Minibinder replacements against a hymenopteran DnaJ homolog subfamily C member 24-like protein

The binder covers a surface that runs from one face of a helix onto neighboring strands and cysteine-bearing loops, mixing hydrophobic side chains with charged ones. The target is a DnaJ homolog subfamily C member 24-like protein from Hymenoptera, possibly one domain of it, and the binder is a 91-residue, three-helix miniprotein. Every structure and outcome here is a computed prediction, with nothing measured in the lab.

Target sequence: MSEESFTNYYEILGCDRDSTYEDLKQAYHELVLRYHPDKISATGSSDANKFRKIDEAWKILRDPCLRRQYDVEFKQAELEADCELVYAKLKPEELETTGENNAMSYPCRCGSSYSVNIEDLREKNNVLHIYCEECTFMIIVET

Starting binder: SERSDIELIKLLIFLEILRMIVKILLREAKDPEERIELLLIIKILNKLILRIERELEERGLMDRFPPKYRRVMRRYGRKFRRKFRRRYRRR

Predicted complex (target, then binder):
């Protein structure tokens, strides 16, 4: 799933999607007091990034029209994240050798197989999404 | 029964082809409301496919697609992969 980049403004403000304007405004005000640039010392550069994100969230969620558009896009992003069929979640040692030095394989329920590039397996702490060549199922390989 | 098994496999293949078609339509759609409708259809298709997959697994049939249905899936799978790229993501 490649759509992880969608920003959750409600999460940034610590609020629910059902929050009223007043709930959002109160949350924003409290976060501004904590992270405003005038209160951040030279050693608080990560807090300046938090303030920027907080301000961005408020600019969208304070406006009823922009909020409505954002909520549609948020629902779309949620559905996109949930639309893959996963056959298995695997570790690299569960993959089979192919006789070629550059790829590993894993059998699919449809009778075909998944092909995994060995170079991709060498990066640690990574999540690979590999699709079957014949059906729409995928596997997840966690390095 | 063997007849019941074959009908279940046919249904699975039909649903997988339909899902591929809807995913192609989704890739072409630009309007978020239209995309949401297509995604909801995909969620329904996913539930149906998984239900049939479970039934076929219980019958011990998941590795026994008839050759003609595999050819249809291969044809549509190639069209699907031309429209889509493999995806990698970090946790």

The binder's second helix lies along target Val72 to Leu85, while its first and third reach the region around target Arg109 and Glu133 to Phe137. Each round makes replacements in the binder and compares the result with the baseline, the best design so far.

1. Together, p.Arg35Asn, p.Ile36Asn and p.Arg74Ser are predicted to weaken binding greatly. The arginines formed salt bridges with target Glu80 and Glu134, and Ile36 rested against target Val72, Lys75, Gln76 and Leu79. The variant cannot be placed reliably, plausibly because short polar side chains supply neither the charge nor the hydrophobic cover.

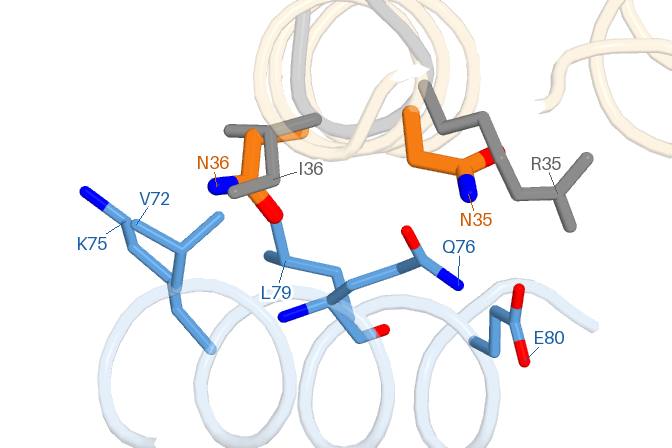
Replacements p.Ile36Asn and p.Arg35Asn, overlaid on the earlier pose near target Val72, Lys75, Gln76, Leu79 and Glu80, with old side chains gray, new ones orange and target residues blue. Dashes in these pictures mark polar contacts in a single prediction; the text counts only contacts that most of the models share.

2. With p.Lys10Glu and p.Phe14Ile, predicted affinity rises, and both enter the baseline. Neither first-helix position holds a lasting contact with the target before or after, and binder Arg81 loses its hydrogen bond to the target Glu133 backbone. The contacts do not explain the gain.

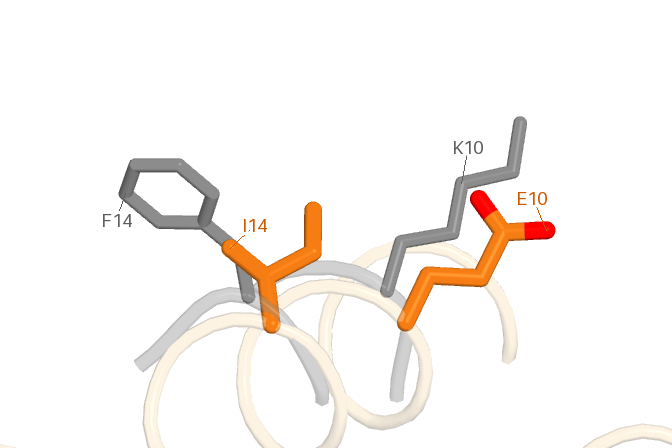
Replacements p.Lys10Glu and p.Phe14Ile, with no target residue near enough to draw.

3. The combination of p.Asn46Thr, p.Phe65Trp and p.Arg74Val underperforms badly in silico. Thr46 touches target Cys83 and Leu85 but lacks asparagine's hydrogen bond to the Cys83 backbone, and position 65 still only grazes target Arg109. Val74 meets target Cys110, leaving binder Arg78 to pair with target Glu134. Arg74 also went in round 1, which makes its loss a suspect, though never an isolated one.

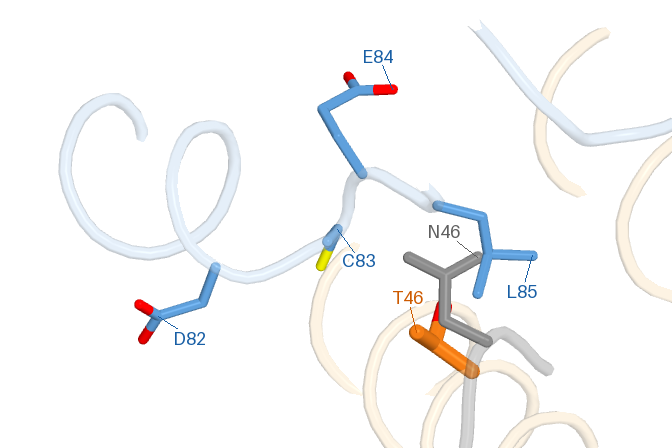
Replacement p.Asn46Thr beside target Asp82, Cys83, Glu84 and Leu85.

4. Predicted affinity holds steady with p.Glu53Ser and p.Arg90Lys. Shortening Glu53 in the second helix removes its salt bridge to target Arg109, while position 90, in the tail, had little contact to lose. Binder Glu16 also pairs with Arg109 and may make that bridge dispensable.

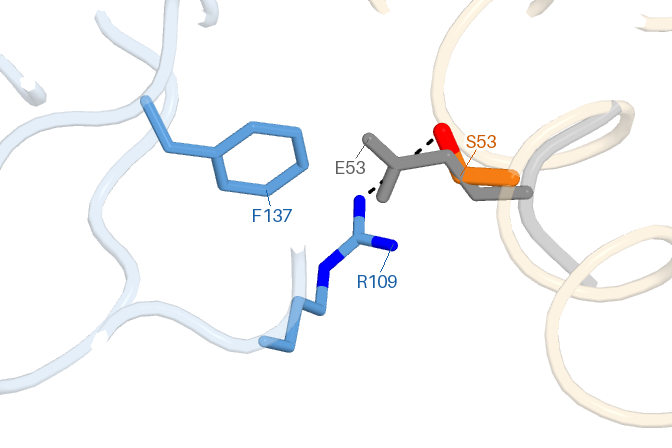
Replacement p.Glu53Ser with target Arg109 and Phe137.

5. The pair p.Met62Glu and p.Met73Arg leaves predicted binding about the same. Both sit in the third helix, where neither methionine engaged the target consistently. Glu62 stays clear, and Arg73 reaches target Glu134 and Cys135 without forming a salt bridge.

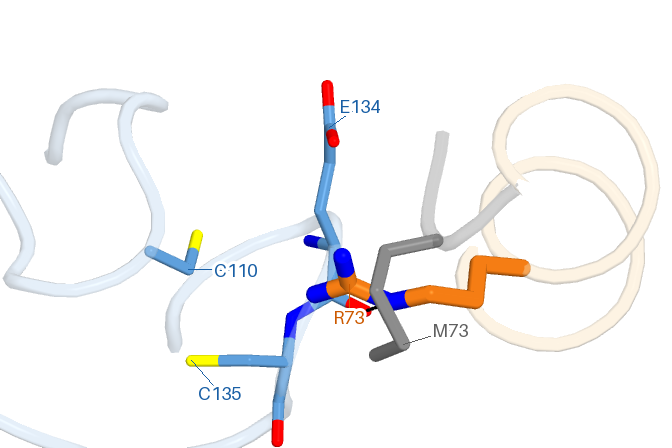
Replacement p.Met73Arg near target Cys110, Glu134 and Cys135.

6. Introducing p.Glu16Tyr and p.Arg70Tyr makes no clear difference in silico. Tyr16 trades the salt bridge with target Arg109 for a hydrogen bond and leans on target Phe137. Tyr70 shifts from target Gly111 to Arg109 and Cys110. Other contacts come and go, so gains may simply offset losses.

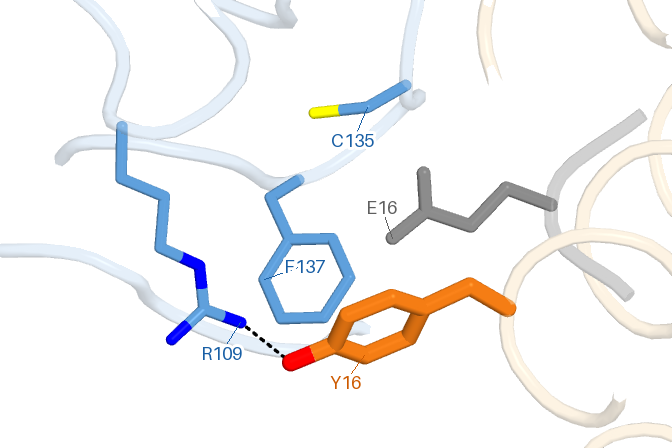
Replacement p.Glu16Tyr with target Arg109, Cys135 and Phe137.

7. Combining p.Leu40Tyr and p.Pro66Gln is predicted to improve binding, and both join the baseline. Tyr40 keeps leucine's contact with target Leu79 and adds a hydrogen bond to target Lys75. Unlike proline, Gln66 settles against target Arg109, Cys110 and Gly111, hydrogen bonding to the Arg109 backbone. Binder Tyr69 also gains a bond to the target Glu134 backbone. Removing a proline may steady the third helix, but either replacement could be responsible.

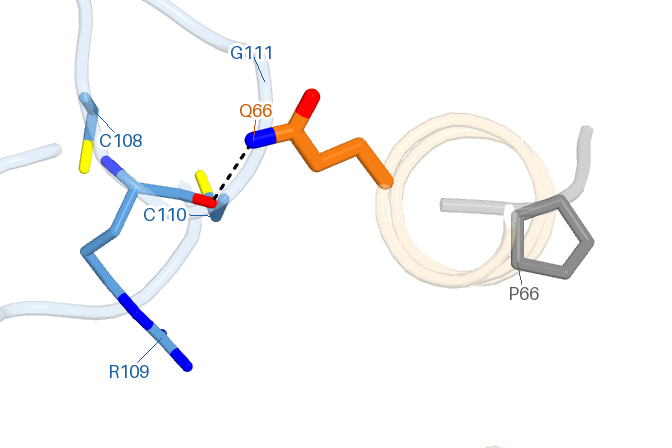
Replacement p.Pro66Gln beside target Cys108, Arg109, Cys110 and Gly111.

8. With p.Arg19His, p.Glu53Gln and p.Arg90Met, predicted affinity is essentially unchanged. His19 touches target Thr136 but lacks arginine's hydrogen bonds to it and the Cys135 backbone. Gln53 holds target Arg109 through a neutral hydrogen bond, and Met90 moves from target His129 to Ile130. A new bond from binder Glu16 to Thr136 may compensate.

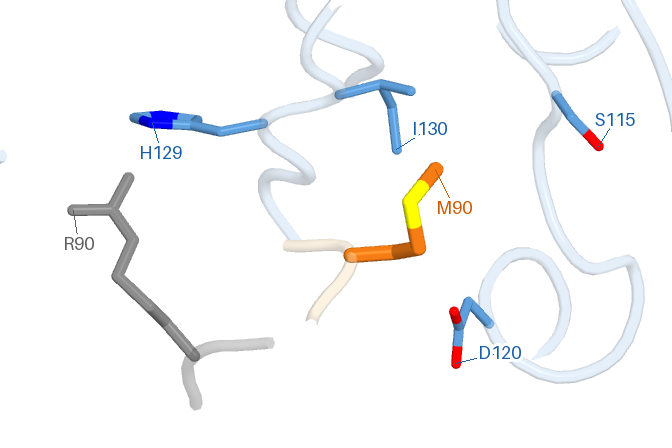
Replacement p.Arg90Met among target Ser115, Asp120, His129 and Ile130.

9. The set p.Glu33Pro, p.Arg85Leu and p.Arg87Trp performs on a par with the baseline in silico. Pro33 lets go of target Val72. In the binder's tail, Leu85 touches target Glu133 without arginine's salt bridge, and Trp87 finds target Tyr131. These peripheral contacts appear exchangeable.

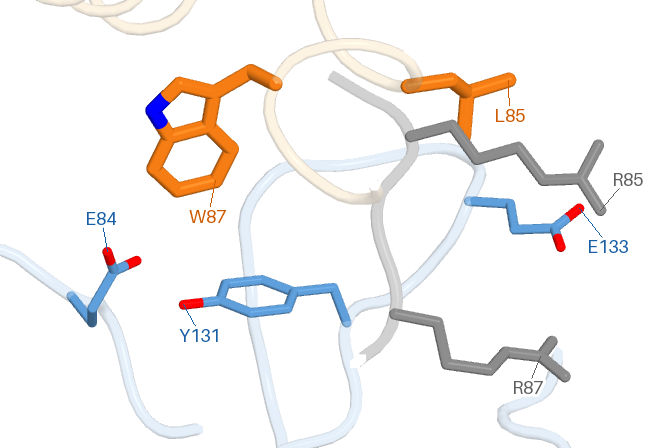
Replacements p.Arg87Trp and p.Arg85Leu near target Glu84, Tyr131 and Glu133.

10. Making p.Met62Arg and p.Gln66Arg has no clear effect on predicted binding. Arg66 only brushes the target loop that glutamine held. Arg62 takes over the hydrogen bond to the target Arg109 backbone, though it brings like charges close. That bond can apparently come from either position.

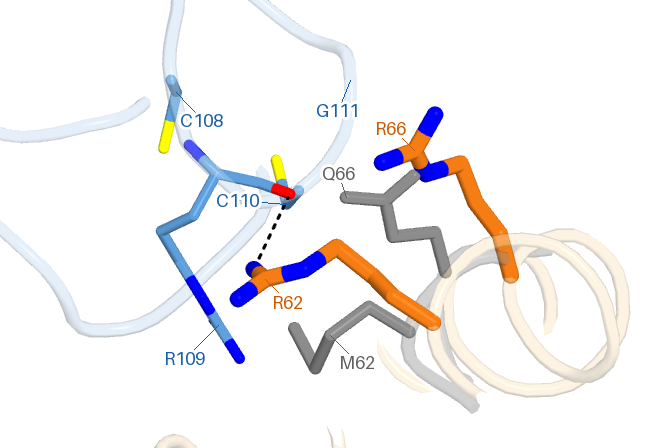
Replacements p.Gln66Arg and p.Met62Arg by target Cys108, Arg109, Cys110 and Gly111.

11. After p.Met73Phe and p.Arg89Ala, predicted affinity stays level. Phe73 lies against target Glu134 as methionine did, and tail position 89 remains unengaged. Binder Arg81 switches its salt bridge from target Glu134 to Glu133 while binder Arg70 picks up Glu134, suggesting that this acidic pair accepts several partners.

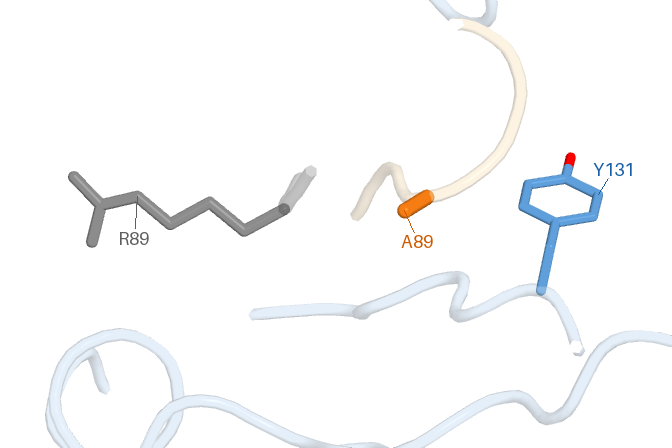
Replacement p.Arg89Ala near target Tyr131.

12. A variant with p.Leu39Tyr and p.Arg70Gln matches the baseline in silico. Tyr39 covers the same target Leu79, Glu80 and Cys83 as leucine, while Gln70 moves a backbone hydrogen bond from target Gly111 to Cys110. Binder Arg35 loses its bridge to target Glu80 at no evident net cost.

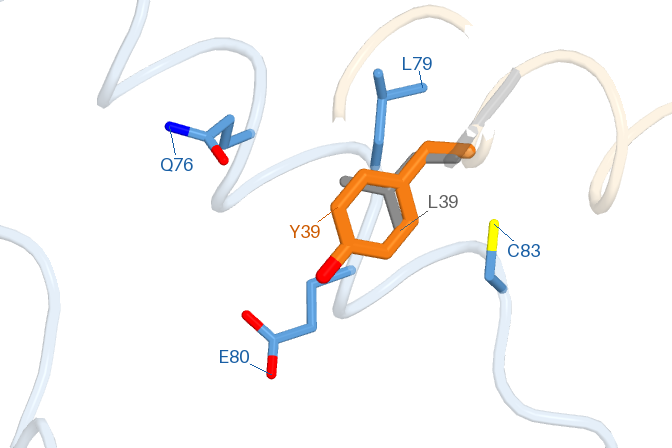
Replacement p.Leu39Tyr against target Gln76, Leu79, Glu80 and Cys83.

13. Predicted binding is much the same with p.Leu39Ile and p.Arg90Gln. The β-branched Ile39 retains only target Leu79, and Gln90 leaves target His129. Binder Tyr40 also loses its hydrogen bond to target Lys75, so that bond appears not to be essential.

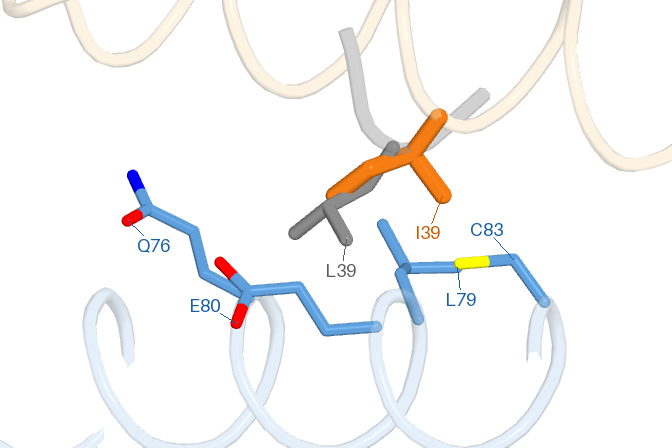
Replacement p.Leu39Ile against target Gln76, Leu79, Glu80 and Cys83.

14. Pairing p.Leu39Phe with p.Arg70Met neither raises nor lowers predicted affinity appreciably. Phe39 extends to target Gln76, and Met70 spreads over target Cys110 to Ser112 and Glu134, without arginine's backbone hydrogen bond. Salt bridges elsewhere lapse. Position 39 seems to tolerate varied bulky side chains, all of which keep contact with target Leu79.

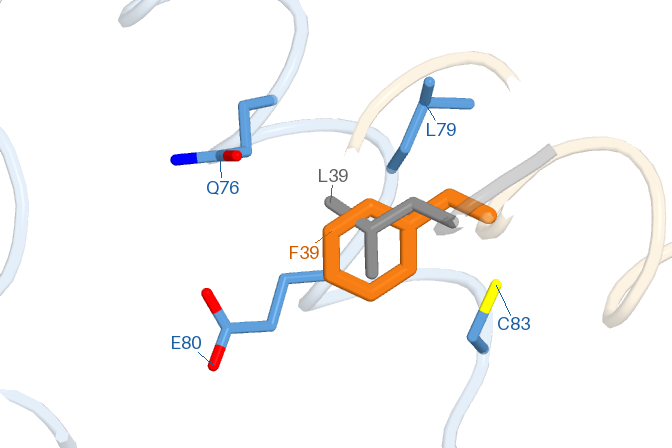
Replacement p.Leu39Phe against target Gln76, Leu79, Glu80 and Cys83.

15. With p.Ile42Met, p.Arg87Asn and p.Tyr88Leu, the design keeps pace with the baseline in silico. Met42 preserves isoleucine's contact with target Cys83. Leu88 gives up tyrosine's contact with target Tyr131, which Asn87 merely skims, again suggesting that the tail's contacts matter little.

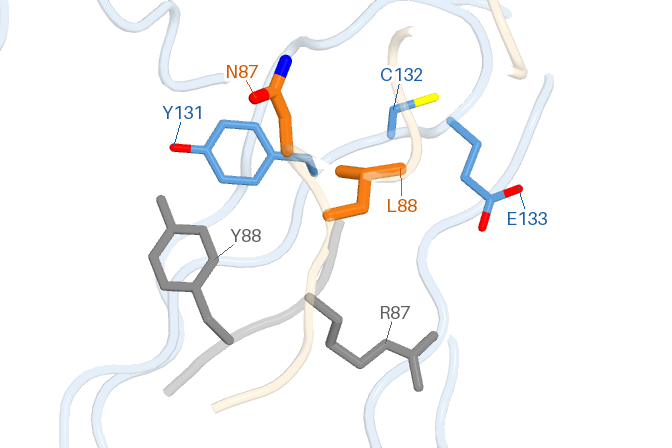
Replacements p.Tyr88Leu and p.Arg87Asn near target Tyr131, Cys132 and Glu133.

16. Predicted affinity increases with p.Glu16Asp, p.Ile36Val and p.Tyr88Arg, and all three are carried forward. The shorter Asp16 keeps the salt bridge to target Arg109. Val36 releases target Val72 but stays against Lys75, Gln76 and Leu79, and Arg88 leaves target Tyr131. Binder Lys23 gains a hydrogen bond to target Thr136, and binder Phe65 meets Arg109. Smaller side chains may let the helices seat better, but no replacement is tested alone.

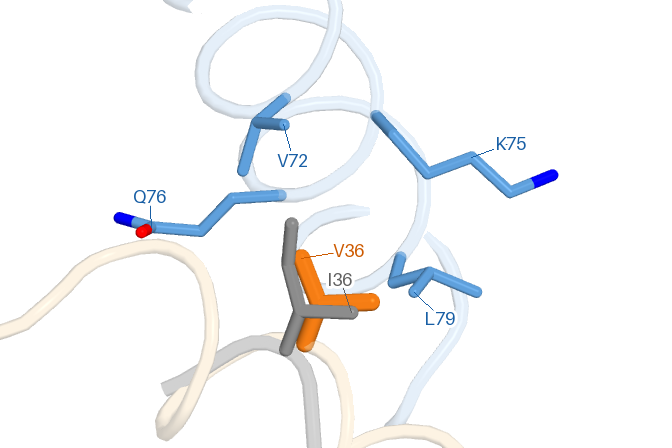
Replacement p.Ile36Val with target Val72, Lys75, Gln76 and Leu79.

17. Together, p.Tyr69Phe, p.Arg70Gln and p.Phe84Tyr are predicted to impair binding, so the baseline stands. Lacking the hydroxyl, Phe69 loses the hydrogen bond to the target Glu134 backbone and moves to target Arg109. Gln70 bonds to the Arg109 backbone, binder Gln66 no longer does, and Tyr84 leaves target Thr136. Since Gln70 was tolerated in round 12, the aromatic replacements are the likelier causes.

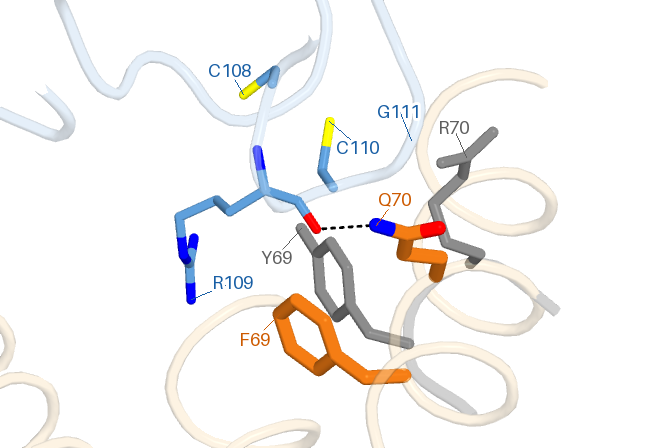
Replacements p.Arg70Gln and p.Tyr69Phe by target Cys108, Arg109, Cys110 and Gly111.

The best design comes from round 16 and carries p.Lys10Glu, p.Phe14Ile, p.Glu16Asp, p.Ile36Val, p.Leu40Tyr, p.Pro66Gln and p.Tyr88Arg. It far outperforms the starting binder in silico, with a confidently modelled interface.

Final binder: SERSDIELIELLIILDILRMIVKILLREAKDPEERVELLYIIKILNKLILRIERELEERGLMDRFQPKYRRVMRRYGRKFRRKFRRRRRRR

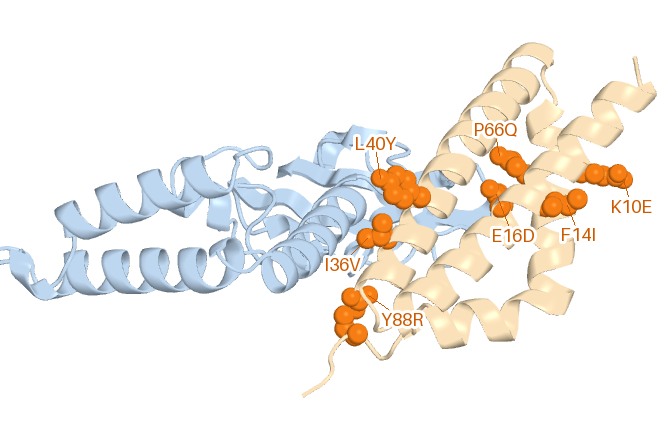
The final complex, with the target pale blue, the binder pale orange and side chains that differ from the start as orange spheres.

Against the target helix, the predictions favor a hydrophobic core around Leu79: valine or isoleucine at binder position 36, a bulky side chain at 39 and tyrosine at 40. Binder Arg35, Lys43 and Lys23 flank it, pairing with target Glu80, Asp82 and Glu84. At the target loops they favor side chains that hydrogen bond to exposed backbone, namely binder Asn46 to Cys83, Gln66 to Arg109 and Tyr69 to Glu134. Target Arg109 is met by acids at binder positions 16 and 53, each dispensable while the other remains, and target Glu133 and Glu134 by binder arginines.

Binder positions 62, 70, 73 and the tail are permissive, and extra contacts there bring no clear predicted gain. The predictions argue against short polar residues at 35 and 36, removing Arg74, shortening the reach of the hydrogen bond at 46 with threonine, and swapping the aromatics at 69 and 84, though each warning rests on replacements made in combination.